Substitutions in a minibinder against a DUF892 family protein

The target is a DUF892 family protein from Actinomycetes.

Target sequence: MKDGIAHTLRALHHGERRLERDLVAVSERHAGEHEVHHVATDLAAWSREHAGRLAEFAAAEGLRLDDDRPAPPPGEGPEGLLLLHDLRALHLAATENSLYWEMLAQVARATRDERLLELASDCHPQTLRQMRWTDTLIKQVSPQVLTSL

Starting binder sequence: PPEPITAADRDTLDPDEFQRRYNADMAWSFLRRRGYSPPEALRYAEAYVAEFGDEPFSYDRLIAFVEARQ

All structures and binding effects described here are computed predictions, not measurements.

(1) Introduced into helix 2 of the starting binder, Y22→E boosts predicted binding. The starting design cannot be placed reliably on the target, whereas the variant docks with E22 against target R132. An acidic side chain plausibly suits this positively charged neighbour. The design becomes the reference, meaning the best so far, on which the next is built and against which it is judged.

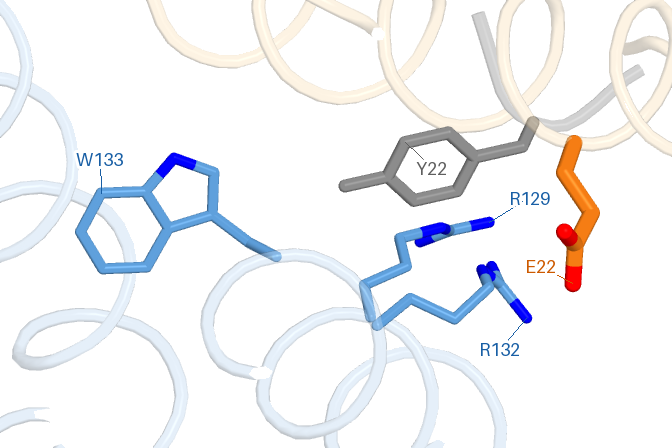
Y22→E near target R129, R132 and W133, with the old side chain gray, the new one orange and target residues blue. Dashes in these pictures mark polar contacts in a single prediction; the discussion ignores those that don't recur across predictions.

(2) Binding is evaluated for D60→E in helix 4, which is predicted to hurt it. D60 rests against target H34 and E35, despite sharing the latter's charge. With glutamate, the binder no longer has a well-defined placement, suggesting that side-chain length matters here. D60 is retained.

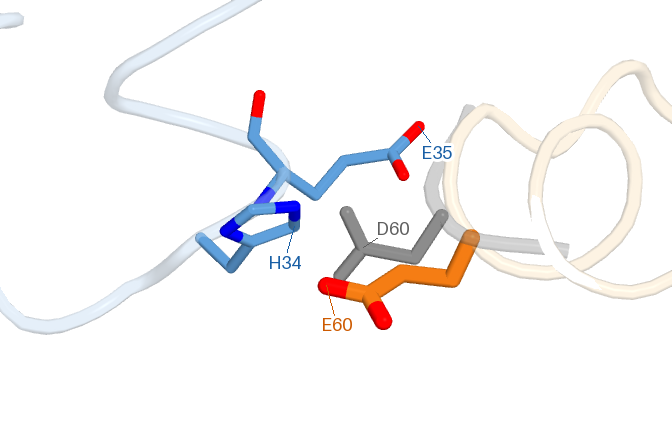
D60→E beside target H34 and E35.

(3) For I5→L in the N-terminal loop together with A7→V in helix 1, computed binding improves. Neither original residue touches the target consistently, but L5 now lies against target R132 and V7 against L128. Binder P4 also meets target P125, while the backbone of binder F57 loses its hydrogen bond to target Q140. Added nonpolar contact probably accounts for the gain, though neither substitution can be credited alone. Both are carried forward.

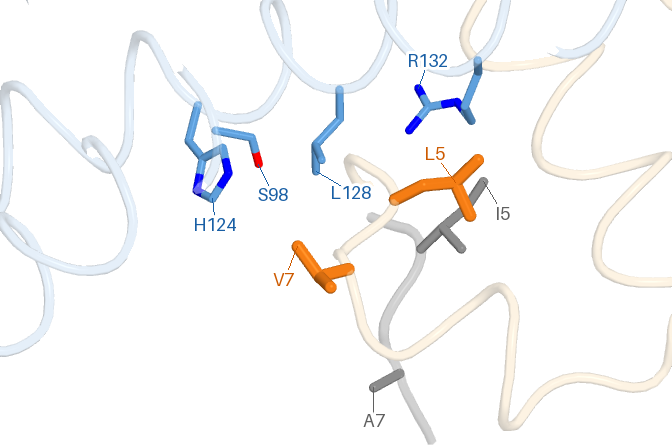
I5→L and A7→V with target S98, H124, L128 and R132.

(4) Predicted binding by the D60→E variant, remade in this new background, trails that of the reference. E60 stays against target H34 and E35 and forms backbone-mediated hydrogen bonds with E35, but lacks the hydrogen bond that D60 makes to H34. The extra methylene may carry the carboxylate out of position for the histidine. Aspartate stays.

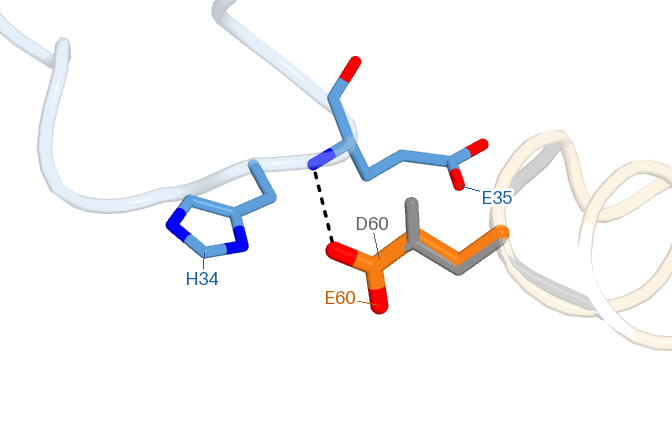
D60→E in the updated binder, with target H34 and E35.

(5) With S29→A in helix 2, the binder is predicted to outperform the reference. Alanine keeps serine's contacts with target W46 and R129 but gives up its hydrogen bond to R129, and binder P56 gains contact with target Q140. A small, nonpolar, helix-favoring residue may suit the space beside the tryptophan well enough to outweigh the lost bond. A29 is adopted.

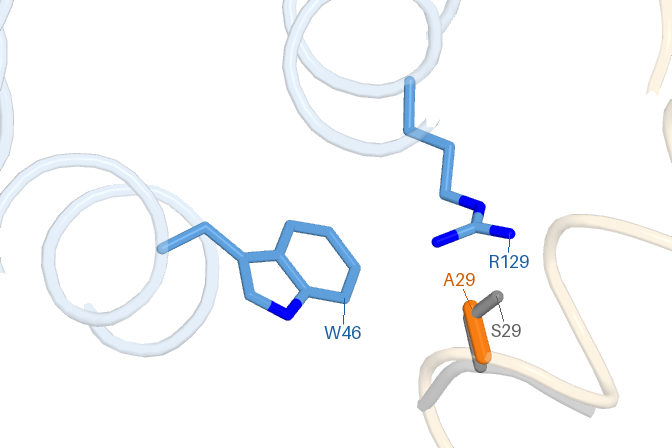
S29→A beside target W46 and R129.

(6) Swapped into helix 1, R10→E impairs modelled binding. R10 forms a salt bridge with target D135, although it lies near the like-charged K139. E10 pairs instead with target R132, which gains contact with binder F18 but loses its salt bridge to binder D25. The hydrogen bond from binder S58 to target E35 also disappears. The new acid may merely compete with D25 while leaving D135 without its partner. R10 is kept.

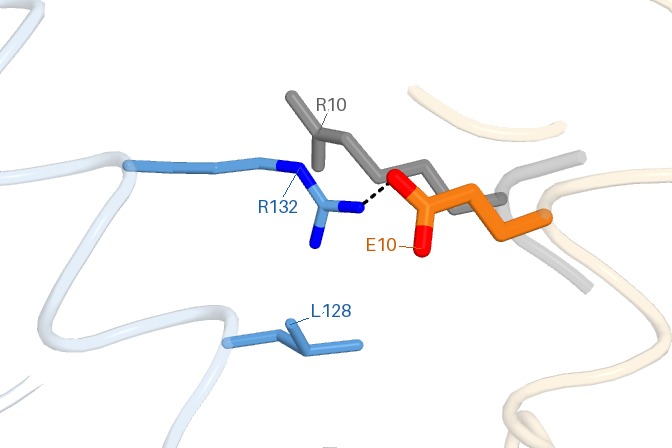
R10→E near target L128 and R132, with the old binder superimposed on the new pose.

(7) Evaluation of R33→S in helix 2 predicts a large loss of binding. R33 lies along target D42 and W46 and forms a salt bridge with E49, whereas serine offers only a hydrogen bond to W46. Farther away, binder L5 leaves target R132, and binder R10 loses its bridge to target D135. Arginine's reach and charge both appear important, and it is retained.

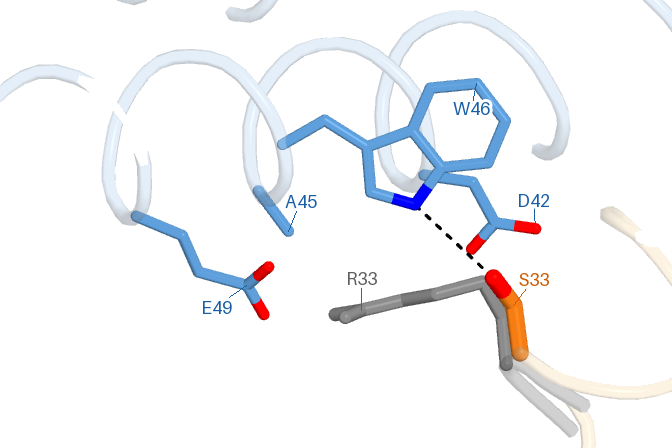
R33→S with target D42, A45, W46 and E49.

(8) In the case of E22→D, predicted binding improves greatly. Where E22 simply rests against target R132, D22 forms a salt bridge with it, and binder M26 also comes into contact with that arginine. Since the charge is unchanged, the gain probably comes from the shorter side chain positioning its carboxylate better. This design becomes the reference.

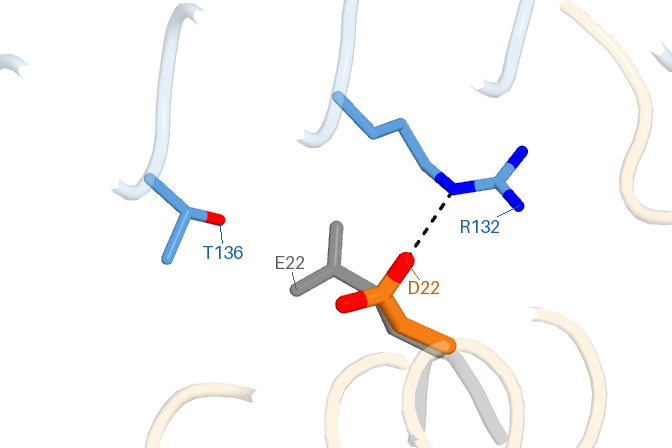
E22→D beside target R132 and T136.

(9) Computed binding by the helix 2 variant F18→Y resembles that of the reference. F18 sits against target R132, which tyrosine only grazes. Binder M26 also loses contact with R132, and binder D60 loses its hydrogen bond to the backbone of target E35. The contacts do not explain why these losses cost so little. The reference is unchanged.

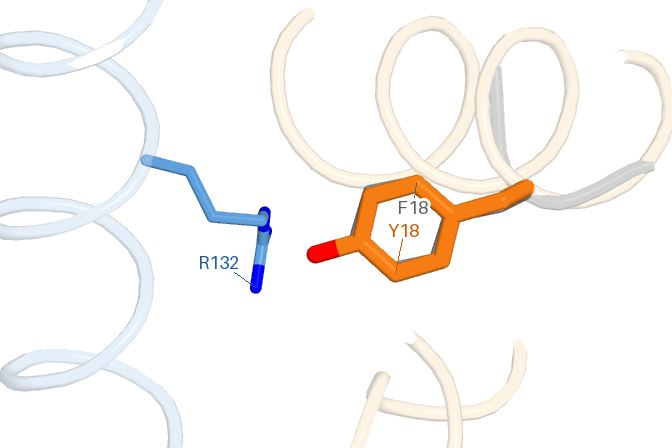
F18→Y beside target R132.

(10) With L5→D and W28→Y in place, the binder falls far short of the reference in predicted binding. Beforehand, L5 contacts target R132 and W28, in helix 2, only brushes target R129. Afterwards, no dependable binding arrangement emerges. Lost nonpolar contact at position 5 or altered support for helix 2 could be responsible, but the effects cannot be separated. Neither substitution is kept.

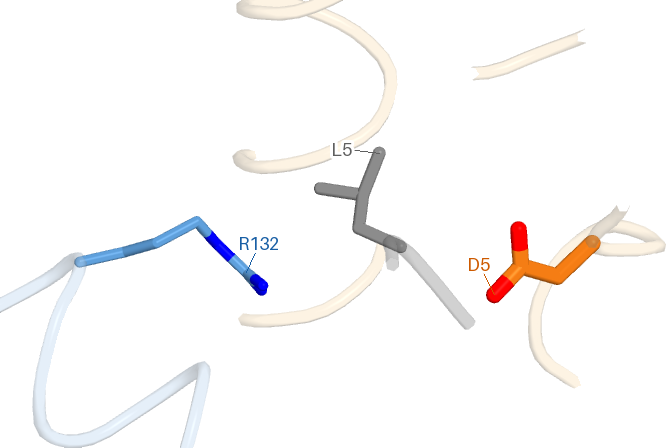
L5→D near target R132, with the variant superimposed on the earlier design's pose.

(11) Introduced together, L5→F and M26→F weaken predicted binding. F5 keeps leucine's contact with target R132 and adds a backbone hydrogen bond, while F26, in helix 2, meets target R129, R132 and W133 as methionine does. Binder T6 gains contact with target L128, and binder V7 with target R132 and D135. However, binder P56 leaves target Q140, and binder Y59 and D60 lose some of their interactions with target E35. The bulkier rings may favor one end of the interface at the other's expense. The pair is discarded.

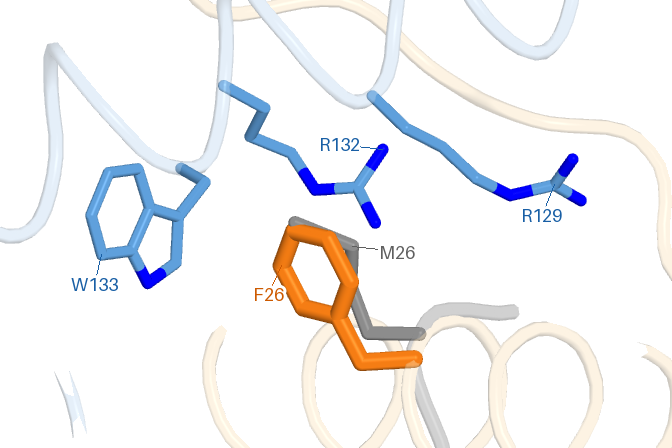
M26→F with target R129, R132 and W133.

(12) Binding is computed for L5→M, which neither helps nor hurts. Methionine lies against target R132 just as leucine does, suggesting that a flexible nonpolar side chain of similar size serves equally well. L5 remains.

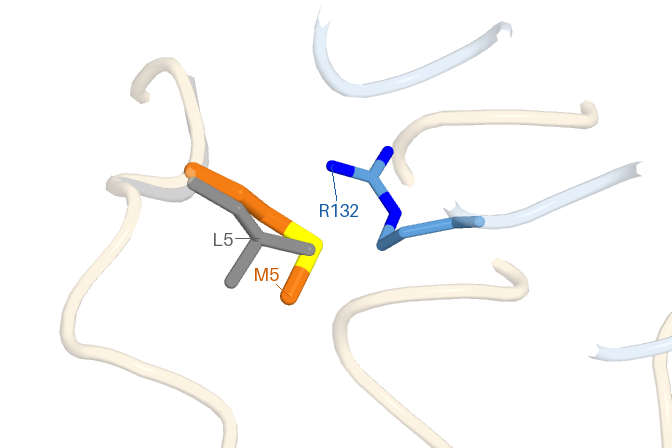
L5→M beside target R132.

(13) For M26→I combined with D60→A, predicted binding worsens sharply. In the reference, M26 contacts target R129, R132 and W133, and D60 hydrogen-bonds with target H34 and E35. The variant cannot be docked with any certainty. Branched isoleucine lacks methionine's reach and alanine lacks a hydrogen-bonding side chain, so either or both could contribute. Neither is carried forward.

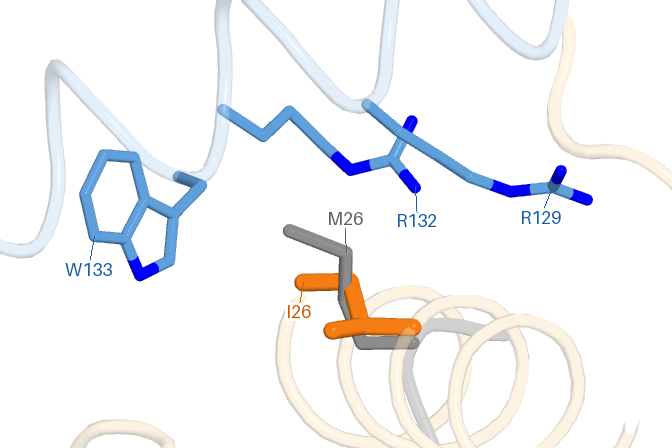
M26→I near target R129, R132 and W133, with the variant overlaid on the earlier design's pose.

(14) Modelled binding by the D60→P variant falls behind that of the reference. Proline still touches target E35 but loses contact with H34 and all of aspartate's hydrogen bonds to the target. Binder S58 and Y59 also lose hydrogen bonds to E35, and binder P56 parts from target Q140. Having neither a carboxylate nor a backbone NH, proline probably disrupts this polar network. D60 stays.

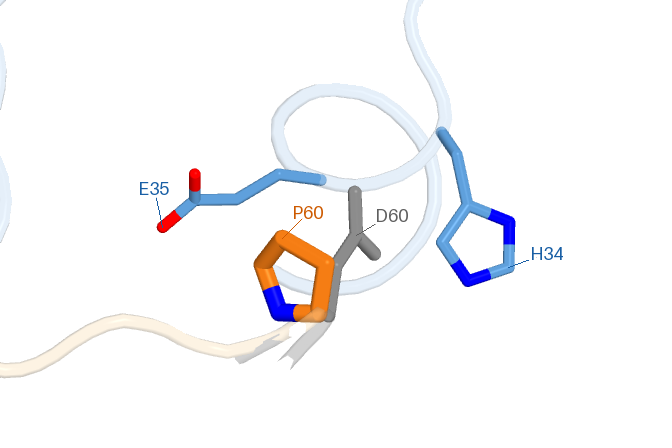
D60→P beside target H34 and E35.

(15) With A29→Y in place, the binder is expected to underperform the reference by a wide margin. Alanine sits against target W46 and R129. Tyrosine keeps W46 but trades R129 for D42, hydrogen-bonding to its backbone. Binder P4 and M26 lose contact with target P125 and R132, respectively. The large ring may shift the binder, consistent with a site that prefers a small residue. A29 is retained.

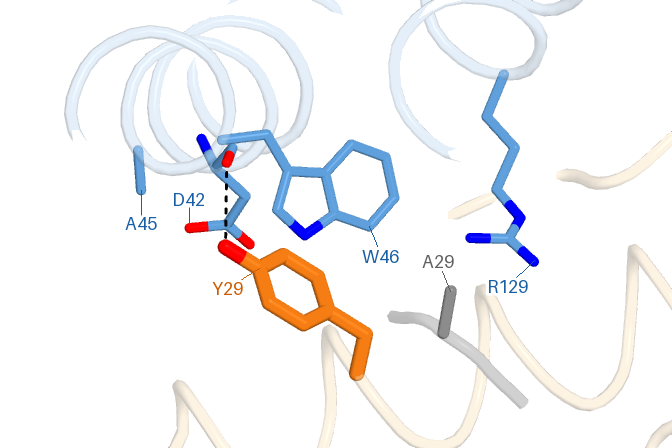
A29→Y with target D42, A45, W46 and R129.

(16) Swapped into helix 2, F30→Q severely impairs predicted binding. F30 covers a largely nonpolar patch formed by target V39, D42, L43 and W46, and with glutamine the binder's position becomes uncertain. A polar amide is probably a poor replacement for the aromatic ring on this surface. F30 is kept.

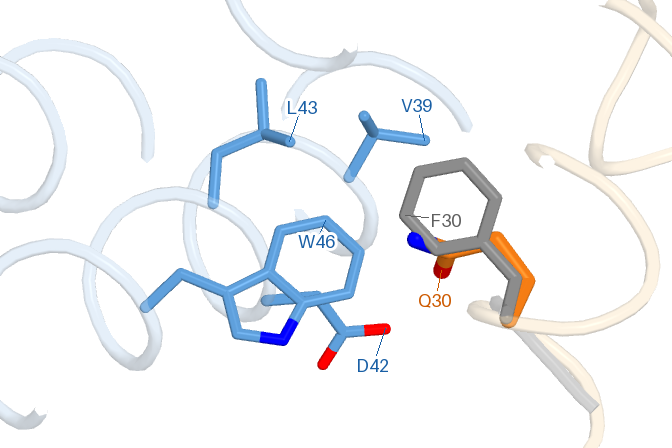
F30→Q near target V39, D42, L43 and W46, with the variant overlaid on the earlier design's pose.

The best overall is design 8, which carries I5→L, A7→V, Y22→D (by way of glutamate) and S29→A. Its interface is modelled with confidence, and its predicted binding far exceeds that of the starting design.

Final binder sequence: PPEPLTVADRDTLDPDEFQRRDNADMAWAFLRRRGYSPPEALRYAEAYVAEFGDEPFSYDRLIAFVEARQ

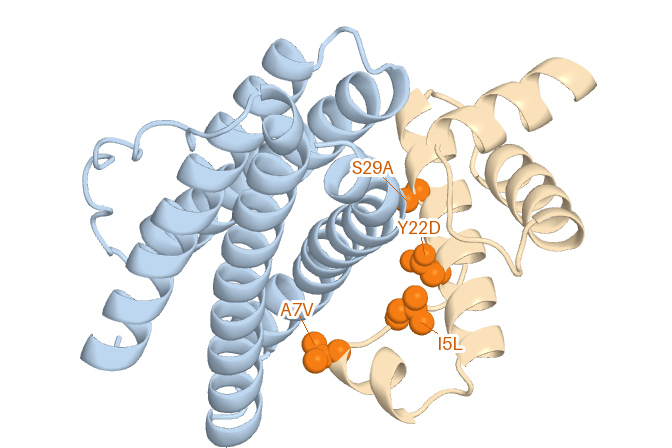
The final complex, with the target pale blue, the binder pale orange and side chains that differ from the start shown as orange spheres.

The predictions favor a binder whose helix 2 matches both the charged and the nonpolar parts of the target site. Binder D22 pairs with target R132, where aspartate does much better than glutamate, and binder D25 pairs with R129 and R132, with F18 and M26 packed alongside. Around target W46, the preferred binder residues are a small alanine at 29, a hydrophobic ring at 30 and a long, positive arginine at 33 that reaches target E49. On one flank, the models favor leucine or methionine at binder position 5 together with valine at 7, and arginine at 10 facing target D135. On the other, they favor aspartate at 60, which bonds to target H34 and joins binder S58 and Y59 in holding target E35.

The predictions argue against bulk at 29, smaller polar replacements at 30 or 33, charge reversal at 10, and glutamate or proline at 60. They also disfavor L5→D with W28→Y, L5→F with M26→F, and M26→I with D60→A, although these are assessed only as pairs.